Biochemist: The target is a DUF3081 domain-containing protein from a BD1-7 clade bacterium.

Target sequence: MDSRIDIKQALRVYNKVITHGTKHTGDLGHDYTLAGLTAWSDADGYTLMLEDKDAKLTVYFHNKYNVDFHNNFALDQFLEHMDKIDKTDF

Starting nanobody, numbered sequentially: QVQLVETGGGLVQPGGSLRLSCTASGFPVRTNVMTWYRQAPGKQRELVAVIVVKIGWTNYTDSVRGRFTISRDNTKNMVYLQMNSLKPEDTAVYYCNVLDSDSWGQGTQVTVSS

Here is the predicted structure of the unmutated complex.
């Protein structure tokens, strides 16, 4: 469990990416990319995903989340990336 | 410009139901993260429910999970809160809002009392 994730920030960033990003449709459904951050959801809409080259954040129903990253530097880069997008007006 | 008008509150007995409505103007609900908050007397405002409207993803605070349902009608630019199995501790003024907005409506009073 990583307490460094602010779920409200994640939702703000997710919404920015799906609102202002470029939509891509592929074999697994569609996703949106904005400034190197990609957003998608599962088929049932219970799970949100945010991913860049460094990490993948998965937000589950019931206020749970998971972050997949190779090392602490990658996590730091991902959090900085989310913060930059959060502070940018599109 | 941006306005949020909450309606549907009232006095109800424990175990009862109410449906709150939120009419938004000045922005489209369909591209926003919409929320319901509530504030009981002498308490701070607390998040109750959230919806990422474009995809329909919802989440709730633990005390209302399974009893309350947030939903929307993009055509009418409205958000709803269906409240079932109401308890006295649900007594509060309820507000809808865009996530992270400082702009609040007047809210709608919900009172659960026998």
């Amino acid at each position: 469990m990583d307490s460094r994730i602010d779920i409200k920030q994640a939702l703000r960033v997710y919404n920015k990416v799906i609102t202002h990003g470029t939509k891509h449709t592929g074999d697994l459904g569609h996703d949106y990319t904005l400034a190197g951050l990609t957003a998608w959801s599962d088929a049932d809409g219970y799970t949100l995903m945010l991913e860049d080259k460094d990490a993948k954040l998965t937000v589950y129903f019931h206020n749970k989340y998971n972050v997949d990253f190779h090392n602490n530097f990658a996590l730091d880069q991902f959090l900085e990336h989310m913060d930059k997008i959060d502070k940018t007006d599109f | 410009q941006v306005q949020l008008v909450e309606t549907g509150g009232g006095l109800v007995q424990p175990g009862g139901s109410l449906r709150l409505s939120c009419t938004a103007s000045g922005f489209p609900v369909r591209t926003n993260v919409m929320t319901w908050y509530r504030q009981a007397p002498g308490k701070q405002r607390e998040l109750v429910a959230v919806i990422v409207v474009k995809i329909g993803w919802t989440n709730y605070t633990d005390s209302v999970r399974g009893r309350f349902t947030i939903s929307r009608d993009n055509t009418k630019n409205m958000v709803y809160l269906q409240m079932n199995s109401l308890k006295p501790e649900d007594t509060a003024v309820y507000y809808c809002n865009v996530l992270d907005s400082d702009s609040w409506g007047q809210g709608t009073q919900v009172t659960v009392s026998s």

All structures and binding outcomes here are computed predictions, not measurements.

The first candidate is W57Y+N59Y, in CDR2. What do those residues touch?

Structural biologist: Trp57 lies against the target's Leu11, Tyr46, Leu48 and Val59 and hydrogen-bonds to the Tyr46 backbone. Asn59 hydrogen-bonds to the target's Asn63 and His62 backbone. Predicted binding is reduced. Tyr57 bonds to the target's Tyr60 backbone instead and loses Val59, while Tyr59 reaches Ile7 but gives up His62. Either loss might contribute, and the starting sequence remains the parent.

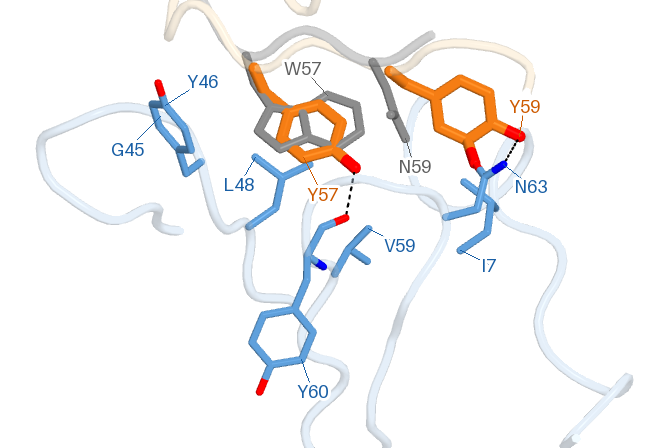
W57Y+N59Y near target Ile7, Tyr46, Tyr60 and Asn63, with old side chains gray, new ones orange and target residues blue. These views use one predicted model apiece and draw its polar contacts as dashes; some don't hold up in repeat predictions, and the text doesn't count them.

Biochemist: What about I55V+N59Y?

Structural biologist: Ile55, also in CDR2, rests on the target's helical Tyr14. This pair is predicted to be very damaging, and no reliable complex emerges. The shorter valine may cover the aromatic ring less well.

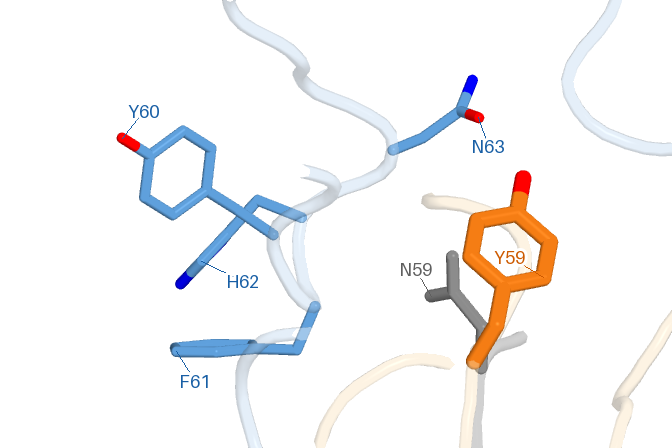
N59Y beside target His62 and Asn63.

Biochemist: And V33L+I55V+W57Y?

Structural biologist: The newly involved residue, Val33 in CDR1, touches the target's Asn15. Predicted binding is sharply reduced, with no dependable pose. Shrinking two neighboring hydrophobic side chains could weaken the CDR2 surface.

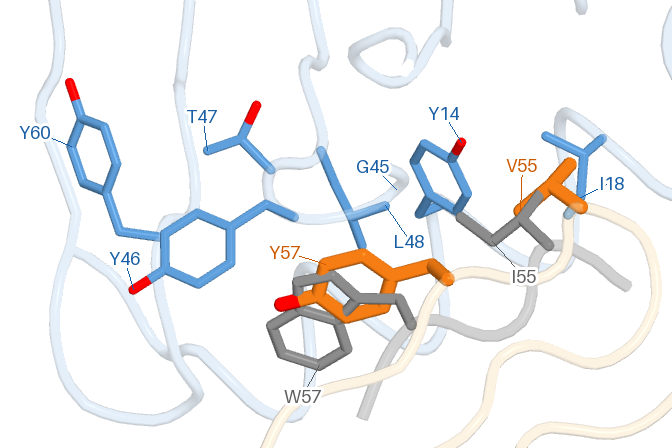
W57Y and I55V near target Tyr14, Tyr46 and Leu48.

Biochemist: How does N32R+W57Y+N59Y fare?

Structural biologist: Asn32 in CDR1 only grazes the target's Asn15. Alongside the tyrosine pair, its replacement is predicted to be strongly damaging. The binder's placement is too uncertain to show why.

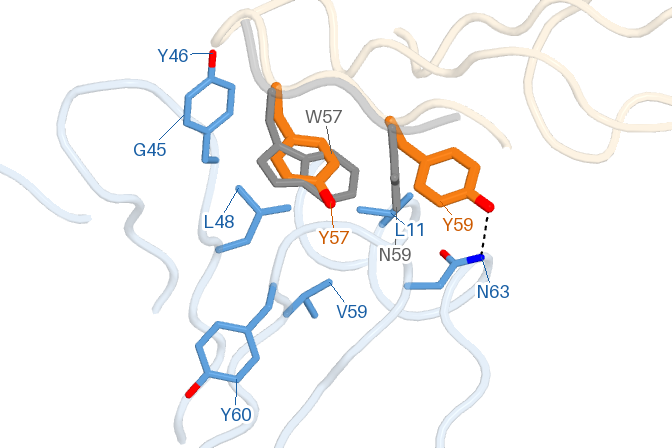
W57Y and N59Y near target Leu11, Tyr46 and Asn63.

Biochemist: Next is V33L+N59Y+L99D.

Structural biologist: Leu99 in CDR3 leans on the target's Lys8, while Val33 and Asn59 meet its Asn15 and its His62–Asn63 loop. Predicted binding is improved, and this becomes the parent sequence. Leu33 spans the target's Lys8, Leu11 and Arg12, Tyr59 covers Ile7, Leu11 and Asn63, and Asp99 just brushes Arg12. The binder's Thr35 and Val50 also engage Lys8. Fuller burial of the helix and a better charge match are plausible reasons, though no single change can take the credit.

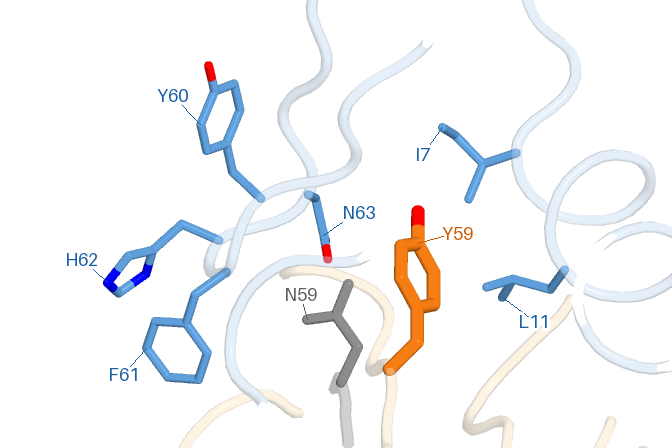
N59Y with target Ile7, Leu11 and Asn63.

Biochemist: From that parent, what does L33V+K54I do?

Structural biologist: Leu33 has those helix contacts, and Lys54 in CDR2 lies along the target's Ile18, hydrogen-bonding to its backbone. Predicted binding is greatly reduced, without a credible pose. Both replacements are shorter and branch near the backbone, so they may not reach the helix.

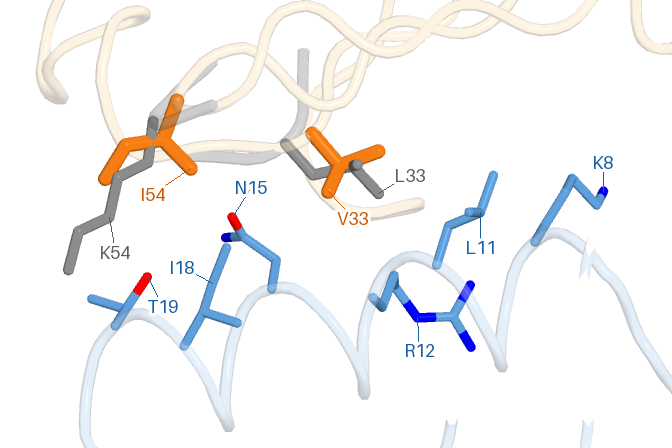
L33V+K54I facing target Leu11, Arg12 and Ile18.

Biochemist: And P28S alone?

Structural biologist: Pro28 in CDR1 has no lasting contact with the target. The change is predicted to be tolerated, with little difference either way. Serine also stays clear, which probably explains it. The binder's Leu47 picks up target Lys8, but the parent is kept.

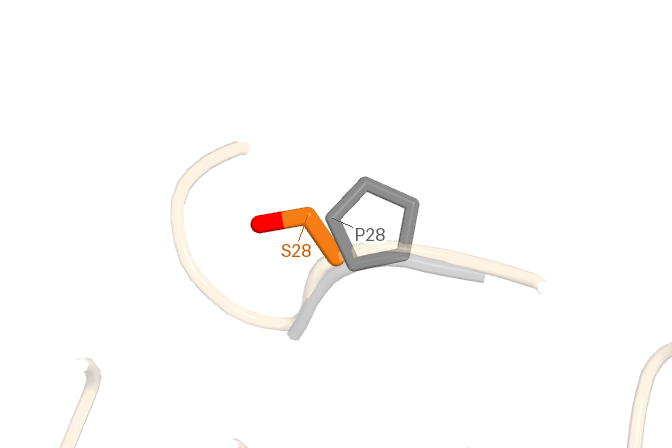
P28S, with no target residue close enough to draw.

Biochemist: What happens with K54T+D100R?

Structural biologist: Lys54 holds the target's Ile18, and Asp100 in CDR3 forms salt bridges with its Lys8 and Arg12. The prediction is severely damaging, with no trustworthy complex. Arginine would put positive charge against positive charge, a likely cause, although threonine may add to the loss.

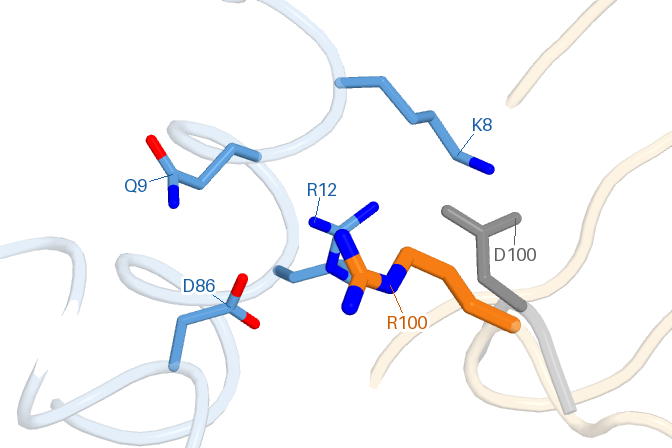
D100R, overlaid on the parent's pose, near target Lys8 and Arg12.

Biochemist: Then L33T+I55E?

Structural biologist: Leu33 sits over the target's Lys8, Leu11 and Arg12, and Ile55 over its Tyr14. Predicted binding is again heavily reduced, and no pose is convincing. Polar or charged groups presumably suit these nonpolar contacts poorly.

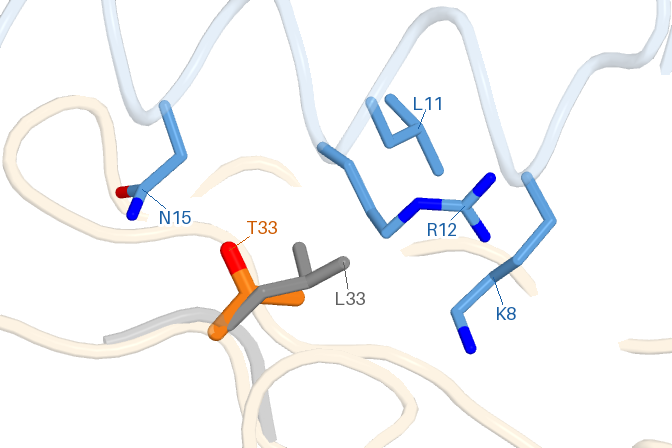
L33T, overlaid on the parent's pose, near target Lys8, Leu11 and Arg12.

Biochemist: How about D100E?

Structural biologist: Asp100 pairs with the target's Lys8 and Arg12. Lengthening it is predicted to be damaging. Glu100 finds no stable partner, and the binder's Thr35 loses its hydrogen bond to Lys8, though Asp99 settles against Arg12. Geometry seems to matter as well as charge.

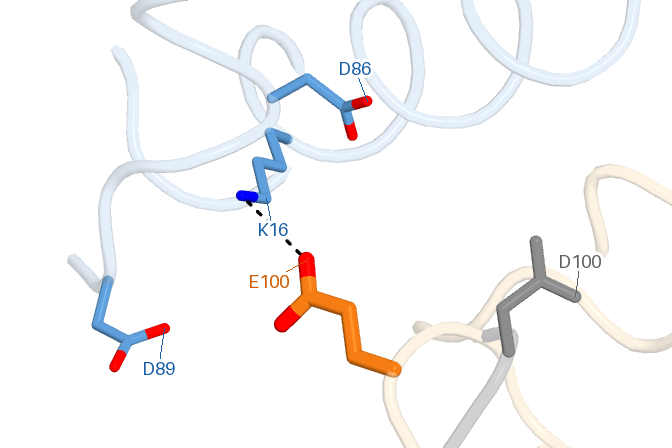
D100E near target Lys16, Asp86 and Asp89, with the parent overlaid on the new pose.

Biochemist: And W57Y by itself?

Structural biologist: Trp57 contacts the target's Leu11, Tyr46, Leu48 and Val59, and bonds to the Gly45 and Tyr46 backbone. Predicted binding is essentially unchanged, so the parent stays. Tyr57 keeps all that packing except Val59 and bonds to the target's Tyr60 backbone, apparently an even trade.

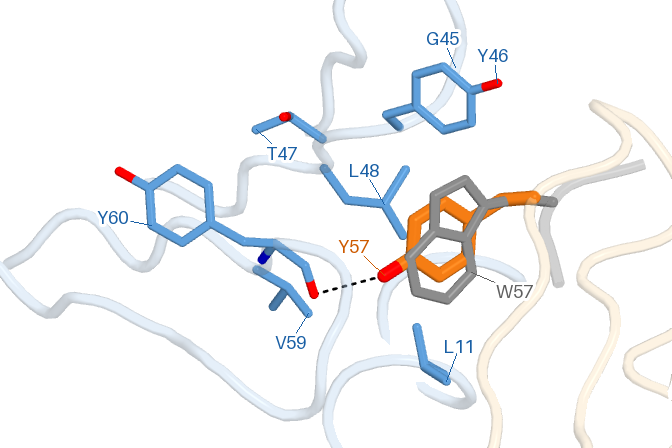
W57Y among target Leu11, Tyr46, Leu48 and Tyr60.

Biochemist: What of N32R+K54M?

Structural biologist: Asn32 skims the target's Asn15, and Lys54 meets its Ile18. The pair is predicted to be advantageous and is carried forward as the parent sequence. Arg32 still hardly touches Asn15. Met54 gives up the backbone hydrogen bond but lies against both Ile18 and Thr19, and the binder's Leu47 gains Lys8. A long, uncharged chain may suit that patch, though neither change is isolated here.

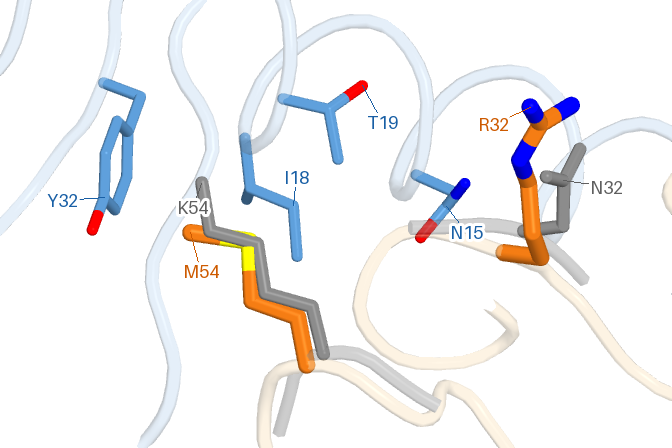
N32R+K54M near target Asn15, Ile18 and Thr19.

Biochemist: Now T31V+L33D+V52Q.

Structural biologist: Thr31 in CDR1 makes a backbone hydrogen bond with the target's Asn15. Leu33 touches its Leu11, Arg12 and Asn15, and Val52 in CDR2 its Tyr14. Predicted binding is drastically reduced, leaving no reliable arrangement. Burying aspartate and glutamine in place of hydrophobic residues is probably costly.

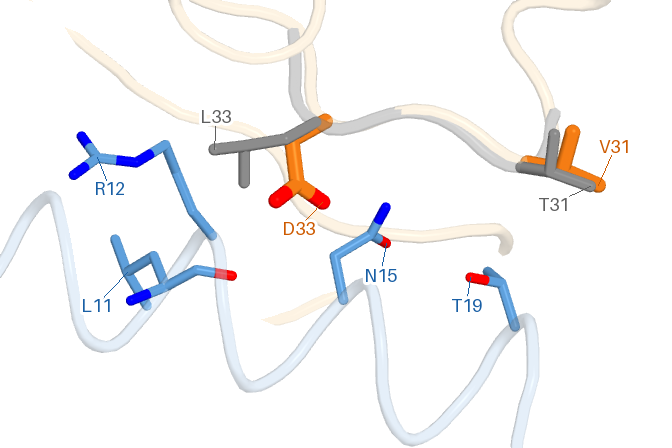
L33D and T31V, overlaid on the parent's pose, near target Leu11, Arg12 and Asn15.

Biochemist: What does W57Y do in this parent?

Structural biologist: Here Trp57 contacts the target's Leu11, Leu48, Val59 and Phe61, still bonding to the Gly45 and Tyr46 backbone. The change is predicted to be advantageous and joins the parent sequence. Tyr57 again sits against the target's Leu11, Tyr46 and Leu48 and bonds to its Tyr60 backbone. Those are the same contacts as before, so they don't explain the gain. The effect seems to depend on the surrounding sequence.

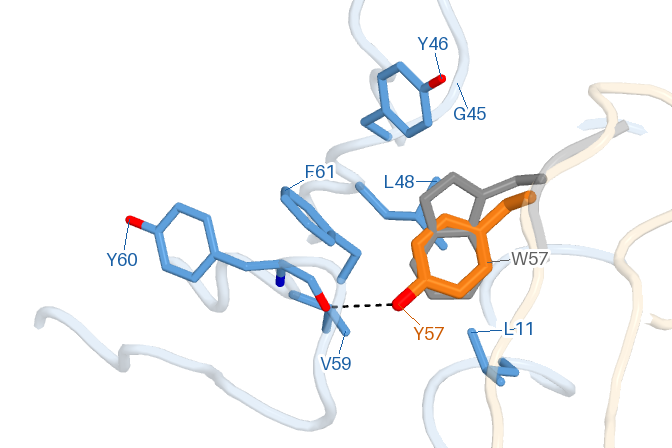
W57Y near target Leu11, Tyr46, Tyr60 and Phe61.

Biochemist: And Y57V?

Structural biologist: Tyr57 supplies that packing and backbone bond. Replacing it is predicted to be highly damaging, with no dependable pose. Valine is probably too small for the site, and its side chain cannot hydrogen-bond.

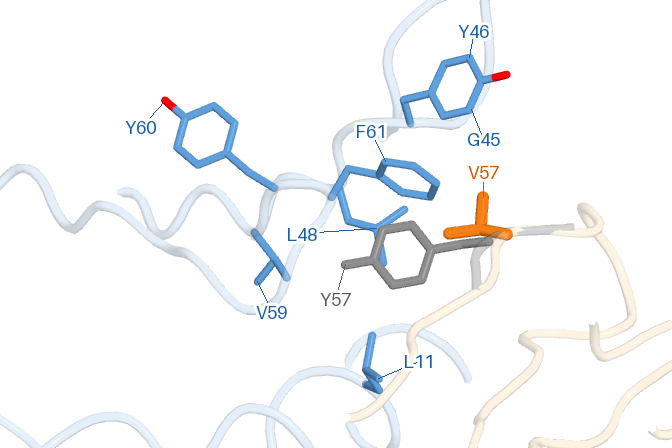
Y57V facing target Leu11, Tyr46, Leu48 and Tyr60.

Biochemist: What about L33V+Y57W+D99L?

Structural biologist: Leu33 covers the target's Leu11 and Arg12, Tyr57 occupies the site beside its Leu48, and Asp99 lightly touches its Asn15. Predicted binding is steeply reduced, and the complex is uncertain. All three restore starting residues, which suggests that their value depends on the rest of the binder.

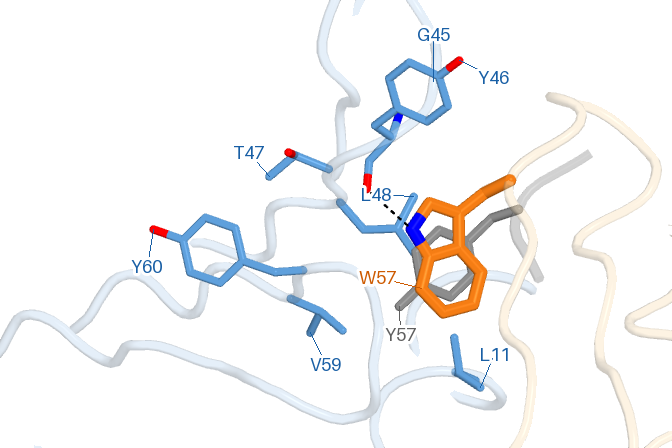
Y57W near target Leu11, Tyr46 and Leu48.

Biochemist: Which design comes out best?

Structural biologist: The one carrying N32R+V33L+K54M+W57Y+N59Y+L99D. Its modeled interface is confident, and predicted binding is greatly improved over the start.

Final sequence: QVQLVETGGGLVQPGGSLRLSCTASGFPVRTRLMTWYRQAPGKQRELVAVIVVMIGYTYYTDSVRGRFTISRDNTKNMVYLQMNSLKPEDTAVYYCNVDDSDSWGQGTQVTVSS

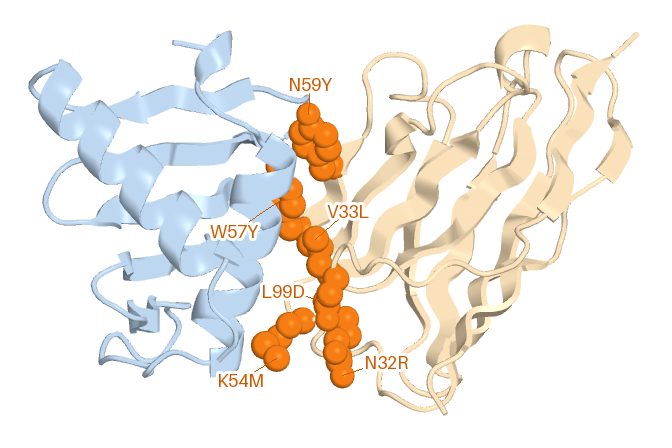
The final complex, with the target pale blue, the binder pale orange and the changed side chains as orange spheres.

Biochemist: So what does this target want from a binder?

Structural biologist: The predictions favor hydrophobic cover along its helical face: the binder's Leu33 over target Leu11 and Arg12, Val52 and Ile55 on Tyr14, and Met54 on Ile18 and Thr19. Binder position 57 favors an aromatic ring, ultimately tyrosine, against the target's Leu11, Tyr46 and Leu48, with a hydrogen bond to its backbone. The binder's Tyr59 extends that cover to Ile7, though it helps only in some combinations.

Polar contacts complete the interface. The binder's Asp100 bridges target Lys8 and Arg12, and its Thr35 and Tyr37 also hydrogen-bond to Lys8. The Thr31 backbone holds target Asn15, while the binder's framework residues Tyr60, Asp62 and Arg65 bond to target Asn63.

Single changes argue against valine at 57 and glutamate at 100. Combined changes suggest, less firmly, avoiding positive charge at 100, short branched residues at 54, smaller or polar ones at 33 and 55, and a polar one at 52.